The target is a Crp/Fnr family transcriptional regulator.

Target sequence: MTHTASPRSTGSEPQRPWPRGTLLAKLPPASRTRLMELGSQRVYEHGEVLLYEQERSTHVVLLLGGFAKVTSNLGDGRVALLGIRMAGDTVGEMAALDGSPRAATVTACGRLLVRTIPREEFIALLRDLPDVNINVSGVISRRLRWANRRRVDFYGYPTRVRLARILVDLAATYGHAADEGIVFDIELTQDELGAMAGADADTAGRELRKLKSDGLIGTGYRRTAILDLKALRAMARLADGGHAG

Starting nanobody, numbered sequentially along the chain: QVQLVESGGGLVQPGGSLRLSCAASGFTFESFYGAIIGWFRQAPGQGLEAVAAINPNLFRIYYADSVKGRFTISRDNSKNTLYLQMNSLRAEDTAVYYCAAFGYDDEDDDDLYDYWGQGTLVTVSS

Computed backbone of the complex, before any changes:
């Protein structure tokens, strides 16, 4: 009798660190384990929506592998990119905390492994483990600061500079070294980048084409490359070896 | 103030080994996160080439194809030092080697940094 192959256990994670700046990275090991036991695992494929804007659901989604886009509709068919989320972070926690409808649409960027956590389990954990609660508040605070920076950049810089600043920030947070430069495995549309920079699609499109033709950035299947980081940082008006202004 | 100081370069015969060190001050590699902590090199008449890098956010290690299997990047957080172990050295590895860090030096800080050392010369020659 031949042994029937058992499927690999998908609930057993090897020891690995979580990306810095994420909720899971900041939690003590015991608290991390408690959070990661909640709810149930699910896989989303590229382009599948996890949460729809204005939906009344209240569950929390913990990202375990992959990326997600956070978007909002502007009411005239345009879509604003509000942020990127990666493994180690949650999405949808605000609706769980305050009962409001979903503030944004969350869409998988490539294959996305998650845990879907019922609101009641999430809230119970926050009450039981204050360090989880403090760190969730920290995530929300960091997201607010990032959003405020984008608003400040709108008043402080022309569109080309704002696009460059966004691209450098995304590369610094989500990028990795490769032969062609710094690459992040997220395809961003002109409309998405334009809306994030506070520019219309035509203006954003023209400036992005200039960045590409000048050899500063490149795009490919589900990836964006920074081909010349030094030049892009100079265009973003970011000082070498210093604080961003 | 931030500094990256490379050491360990020198003259070595083909097939030999060297270990480069990069001591950081003014920030810590343990708290630093971003796309690159790593080593770049520039041979005479050439542009900068990424040699080996760590992405602390994604826990990825990059090696250029020309050095895979010969070079190993590592770091020691207790000494705040990045290393490049270079084995089986070849004449074409001759270059100035730079330590670099691109990203943030604080998880909650939204300031973005691009730190570079002054470089250390490696010469591979018989």
């Amino acid at each position: 009798m031949t042994h029937t192959a058992s499927p690999r256990s998908t609930g057993s994670e090897p020891q690995r660190p979580w990306p810095r700046g994420t909720l899971l990275a900041k939690l003590p090991p015991a608290s991390r384990t408690r959070l990661m036991e909640l709810g149930s695992q699910r896989v989303y494929e590229h382009g599948e929506v996890l949460l729809y804007e204005q939906e009344r659901s209240t569950h929390v989604v913990l990202l375990l592998g992959g990326f997600a886009k956070v978007t909002s509709n502007l009411g005239d068919g345009r879509v604003a990119l509000l942020g990127i989320r990666m493994a180690g972070d949650t999405v949808g926690e605000m609706a769980a905390l305050d009962g409001s409808p979903r503030a944004a649409t969350v869409t998988a960027c490539g294959r996305l492994l998650v845990r879907t956590i019922p609101r009641e389990e999430f809230i119970a954990l926050l009450r039981d483990l204050p360090d989880v609660n403090i760190n969730v508040s920290g995530v929300i605070s960091r997201r607010l600061r990032w959003a405020n920076r984008r608003r400040v950049d709108f008043y402080g810089y022309p569109t080309r500079v704002r696009l460059a600043r966004i691209l450098v920030d995304l590369a610094a947070t989500y990028g990795h070294a490769a032969d062609e430069g710094i690459v992040f495995d997220i395809e961003l549309t002109q409309d998405e980048l334009g809306a994030m920079a506070g520019a219309d699609a035509d203006t954003a499109g023209r400036e992005l084409r200039k960045l590409k033709s000048d050899g500063l950035i490149g795009t490919g299947y589900r990836r964006t490359a920074i081909l010349d980081l030094k030049a892009l940082r100079a265009m973003a008006r970011l000082a070498d070896g210093g604080h961003a202004g | 103030q931030v500094q990256l100081v490379e050491s360990g370069g020198g003259l070595v015969q083909p097939g030999g080994s060297l270990r480069l060190s990069c001591a950081a001050s003014g920030f810590t590699f343990e708290s630093f996160y971003g796309a690159i902590i790593g080593w770049f090199r520039q041979a005479p008449g050439q542009g900068l080439e990424a040699v080996a890098a760590i992405n602390p956010n994604l826990f990825r290690i990059y090696y250029a194809d020309s050095v895979k299997g010969r070079f190993t990047i590592s770091r020691d957080n207790s000494k705040n030092t990045l290393y490049l172990q270079m084995n089986s050295l070849r004449a074409e590895d001759t270059a100035v080697y730079y330590c670099a860090a691109f990203g943030y030096d604080d998880e909650d800080d939204d300031d973005l940094y691009d730190y570079w050392g002054q470089g250390t010369l490696v010469t591979v020659s018989s």

All structures and binding effects here are computed rather than measured.

Does D114L give the target a stronger partner than the starting design?

Yes, a stronger one is predicted, and it becomes the baseline. In the binder's CDR3 loop, Asp114 forms a salt bridge with target Arg233. Leucine gives up that bridge but still rests against Arg233 and also reaches target Leu229. Nonpolar contact seems to suit this helical patch better than a charge pair does.

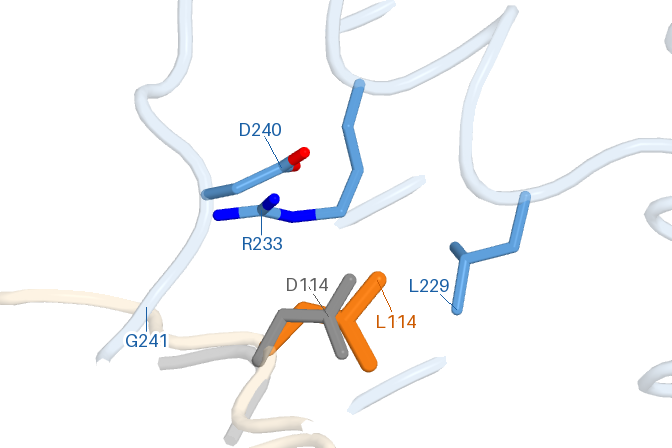
D114L with target Leu229, Arg233, Asp240 and Gly241, showing the old side chain in gray, the new in orange and target residues in blue. Dashes in these pictures mark polar contacts in a single prediction; the discussion ignores those that don't recur across predictions.

What happens to binding in the D105Y candidate?

It is predicted to fall, so the baseline stands. Neither aspartate nor tyrosine at this CDR3 position keeps in contact with the target. Binder Leu112 even gains a contact with target Leu238, so the contacts do not explain the decline.

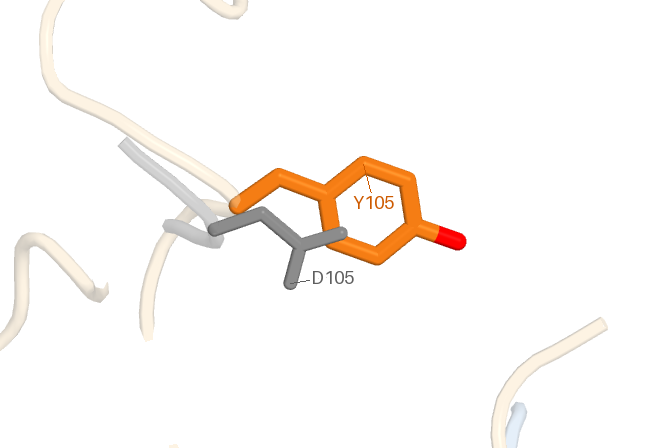
D105Y, with no target residue near enough to draw.

Would N57E make a stronger or a weaker binder?

Far weaker, the predictions suggest, and the mutation is dropped. Binder Asn57, in CDR2, lightly brushes target Trp18, Pro19, Arg20, Ala172 and Thr173. With glutamate, the binder cannot be placed reliably on the target. A longer, charged side chain may fit poorly where these two target segments meet.

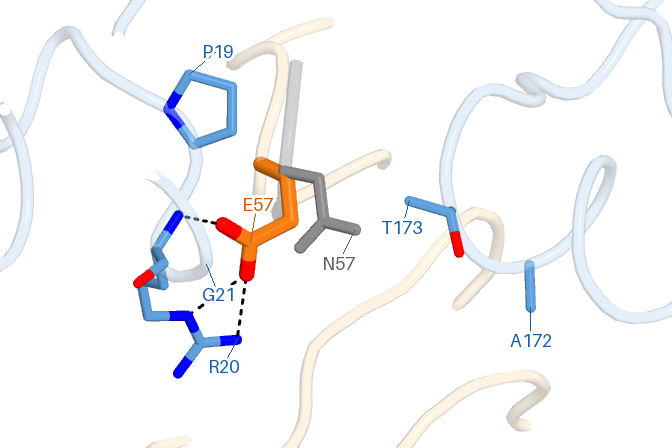
N57E with target Pro19, Arg20, Gly21, Ala172 and Thr173.

Does F59G give the target a stronger partner than the baseline?

Yes, modelled binding improves, and F59G joins D114L in the baseline. Binder Phe59 lies against target Pro17, Trp18 and Pro19, whereas glycine only grazes the stretch from Glu13 to Arg16.

Its CDR2 neighbours change partners too: Ile54 meets target Glu13, and Pro56 and Leu58 gain backbone hydrogen bonds to target Arg16, while binder Arg60 lets go of target His176 and Asp185. Removing the ring may let the two backbones approach each other.

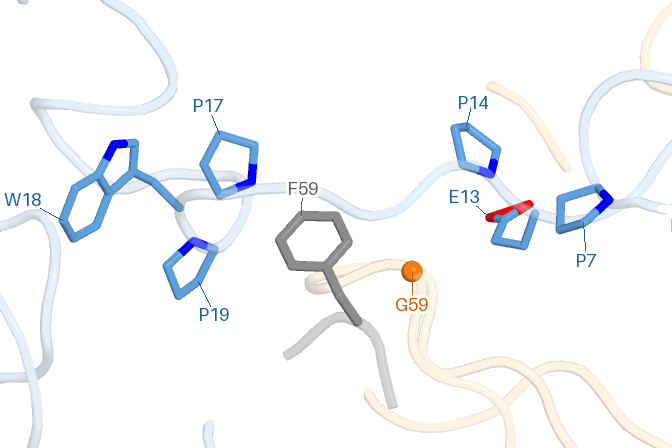
F59G with target Pro7, Glu13, Pro14, Pro17, Trp18 and Pro19.

What happens to binding with L58Y?

It is expected to stay put, and the baseline keeps Leu58. Both residues touch target Pro19 and make a backbone-to-backbone hydrogen bond with target Arg16. That bond needs no particular side chain, which may explain the tolerance.

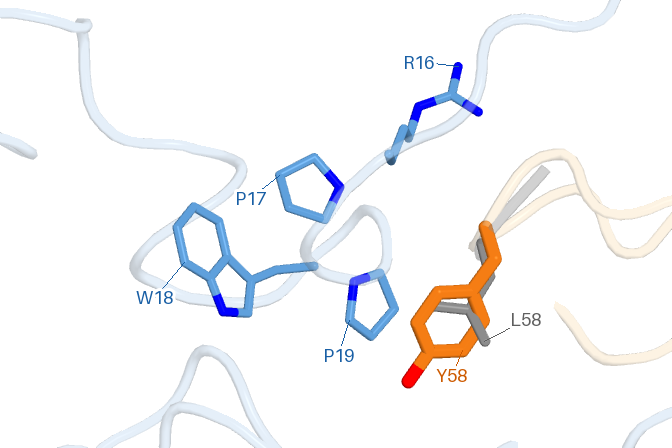
L58Y with target Arg16, Pro17, Trp18 and Pro19.

Would the E107D candidate bind more strongly or more weakly?

More weakly, by prediction, so Glu107 stays. This CDR3 glutamate skims target Arg20 and Lys26, while the shorter aspartate holds no lasting contact. The CDR2 backbone bonds to target Arg16 also disappear, although binder Asn57 gains a hydrogen bond to target Thr173. Negative charge alone seems insufficient without the reach.

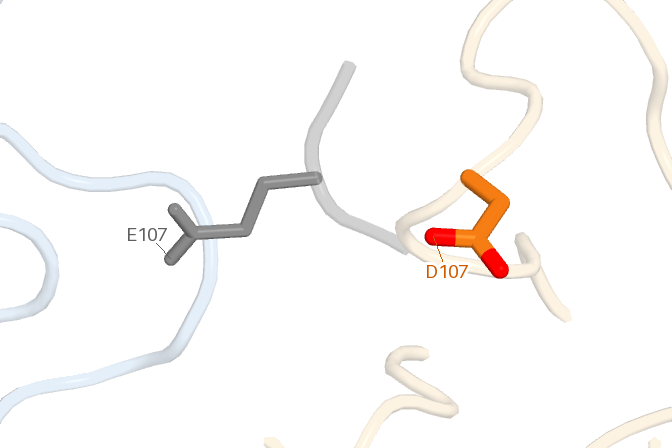
E107D, with the old binder laid onto the new pose and no target residue near enough to draw.

Does F102W make the nanobody a stronger partner?

No, a far weaker one is predicted, and the baseline is unchanged. Binder Phe102, in CDR3, nestles among target Val168, Ala171, Ala172, Ile182 and Leu229. Tryptophan yields no dependable bound arrangement, plausibly because its double ring is too large for this hydrophobic pocket.

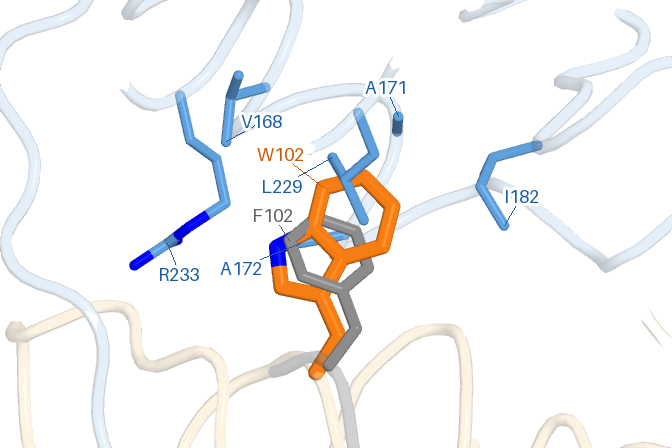
F102W with target Val168, Ala171, Ala172, Ile182, Leu229 and Arg233.

How does binding respond to E107Q?

It is predicted to go down, so glutamate is retained. Glutamine has similar length but no charge, and it loses the light contact with target Arg20 and Lys26. Together with E107D, this suggests that binder position 107 needs both length and negative charge near these basic residues.

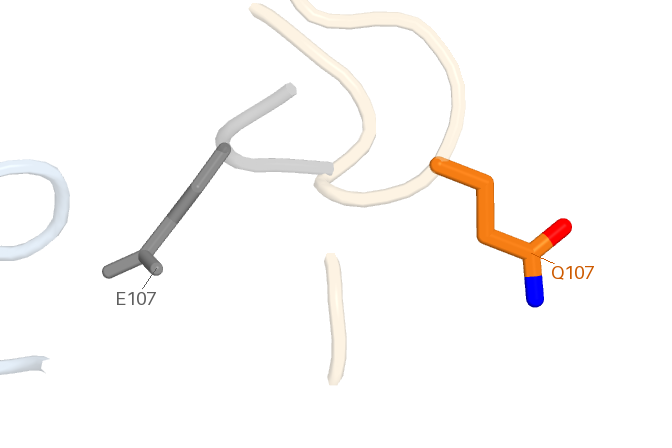
E107Q, with the old binder overlaid on the new pose and no target residue within drawing range.

Would L112P make a stronger or a weaker candidate?

Far stronger, according to the predictions, and L112P joins D114L and F59G in the baseline. Like leucine, proline at this CDR3 position sits against target Val168 and Ala172, with a backbone hydrogen bond to target Arg233.

The gains appear nearby: binder Asp111 forms a salt bridge with target Arg165 and touches Leu238, while binder Tyr104 settles against target Ala172. Proline restricts the backbone, so it may hold the loop in a shape that presents these neighbours well.

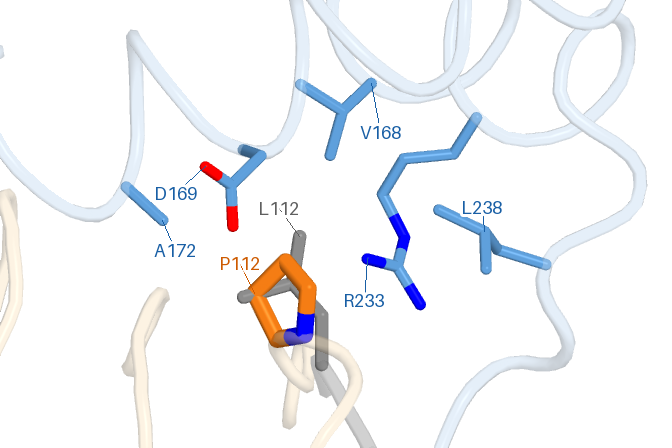
L112P with target Val168, Asp169, Ala172, Arg233 and Leu238.

Does R60N give the target a stronger partner?

No, an equivalent one is predicted, and the baseline keeps Arg60. This CDR2 arginine now has no persistent target contact, and asparagine only brushes target His176, so little seems to be lost or gained.

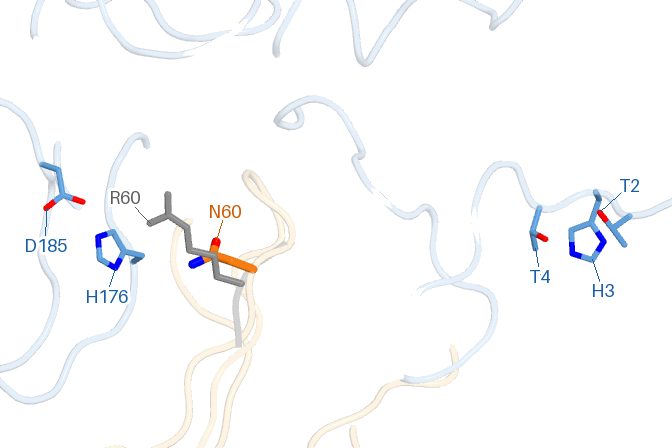
R60N with target Thr2, His3, Thr4, His176 and Asp185.

What happens to binding in the F102M candidate?

Computed binding falls sharply, so binder Phe102 remains. Methionine still meets target Ala171, Ala172, Ile182 and Leu229 but loses Val168. Although hydrophobic, its slender, flexible chain probably fills the pocket less well than a flat, rigid ring.

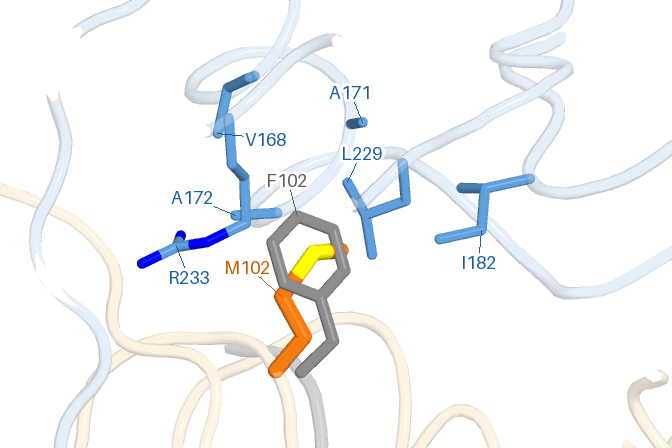
F102M with target Val168, Ala171, Ala172, Ile182, Leu229 and Arg233.

Would Y104L strengthen or weaken binding?

It is predicted to weaken it, and is not carried forward. Binder Tyr104, in CDR3, hydrogen-bonds to target Asp169 and leans on Ala172. Leucine sustains neither contact, presumably because it is shorter and has no hydroxyl to offer the carboxylate.

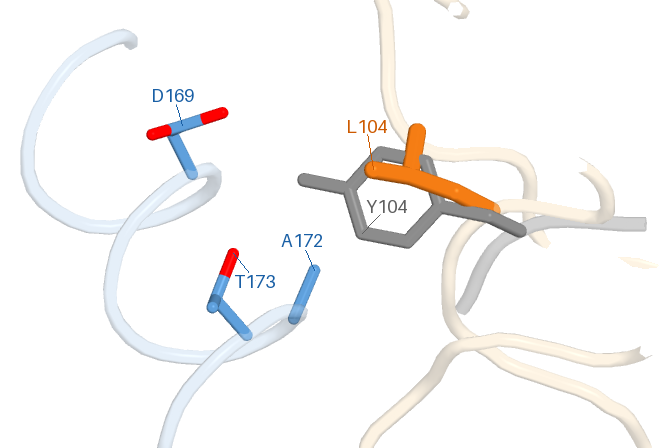
Y104L with target Asp169, Ala172 and Thr173.

Is the F102Y candidate a stronger partner than the baseline?

No, it is modelled as weaker, and phenylalanine stays. Tyrosine keeps most of the pocket contacts and adds target Arg233, but trades packing against target Val168 for a hydrogen bond to its backbone. That bond may not repay the cost of burying a polar hydroxyl. Keeping the ring's shape could explain why the loss is smaller than with methionine or tryptophan.

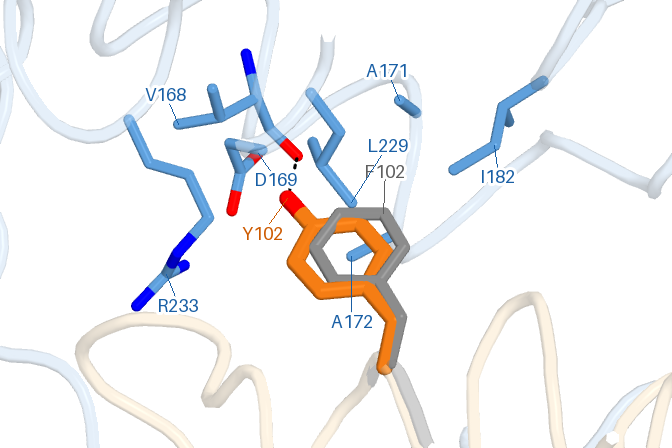
F102Y with target Val168, Asp169, Ala171, Ala172, Ile182, Leu229 and Arg233.

What does R60S do to binding?

Predicted binding stays about level, so the baseline holds. Neither arginine nor serine engages the target steadily here. As with R60N, binder position 60 appears to contribute little in this baseline.

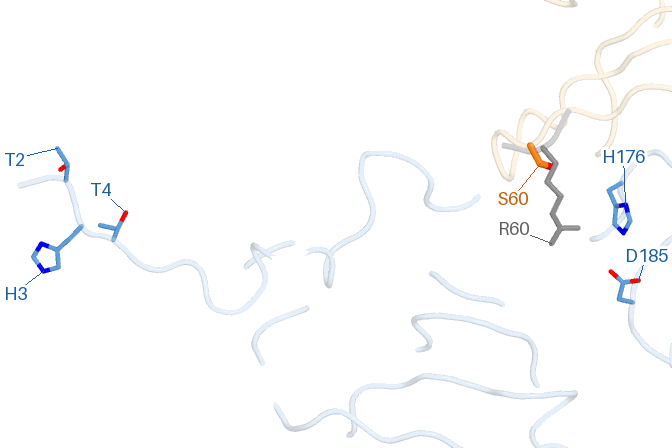
R60S with target Thr2, His3, Thr4, His176 and Asp185.

Would L58I make a stronger or a weaker binder?

Neither; it is predicted to be equivalent, and leucine is kept. Binder Leu58 only grazes target Arg16 in this baseline, while isoleucine rests on target Pro19 and binder Arg60 regains its hydrogen bond to target His176. These shifts bring no evident advantage, echoing the tolerance of L58Y.

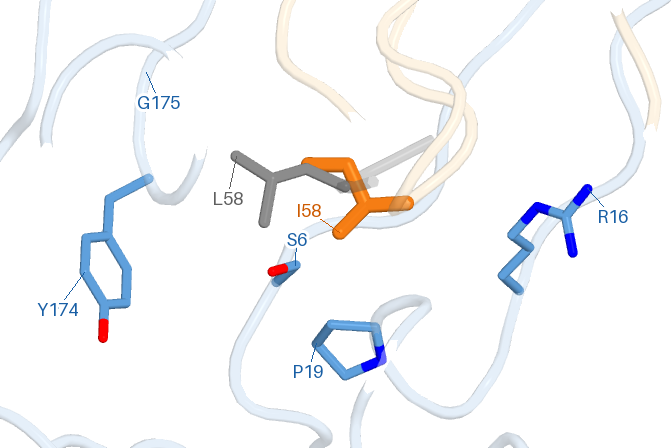
L58I with target Ser6, Arg16, Pro19, Tyr174 and Gly175.

The best design overall combines F59G, L112P and D114L. It is predicted to bind far better than the start, with a confidently modelled interface.

Final sequence: QVQLVESGGGLVQPGGSLRLSCAASGFTFESFYGAIIGWFRQAPGQGLEAVAAINPNLGRIYYADSVKGRFTISRDNSKNTLYLQMNSLRAEDTAVYYCAAFGYDDEDDDDPYLYWGQGTLVTVSS

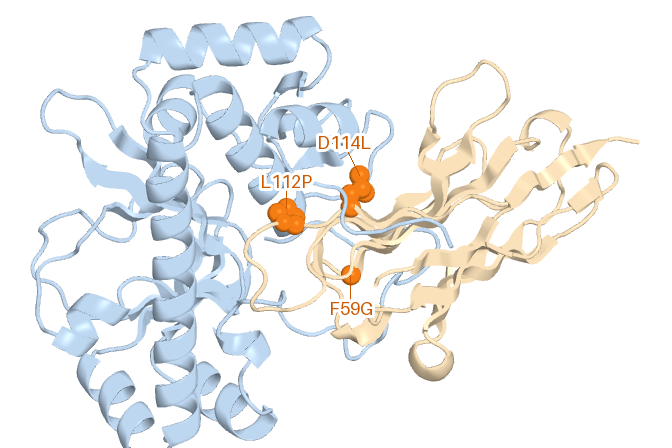
The whole final complex, with the target pale blue, the binder pale orange and the changes F59G, L112P and D114L as orange spheres.

The predictions favor a binder whose CDR3 covers the target's hydrophobic helical surface around Val168, Ala172 and Leu229. That means phenylalanine at binder position 102 to fill the pocket, proline at 112 and leucine at 114. Polar contacts surround this core: binder Tyr104 bonds to target Asp169, and binder Glu107, Asp110 and Asp111 pair with target Lys26, Arg149 and Arg165, respectively, though positions 110 and 111 are untested.

In CDR2, the predictions favor glycine at 59 and asparagine at 57, which bonds to the backbone of target Thr173. Binder positions 58 and 60 tolerate the mutations tried. Binder Ala35, Ile36, Asn55 and Tyr62 add contacts between target Ala172 and Ile182, but no candidate probes them.

The binder changes to avoid, on these predictions, are a bulkier, more flexible or more polar residue at 102, glutamate at 57, leucine at 104, tyrosine at 105, and a shorter or uncharged side chain at 107.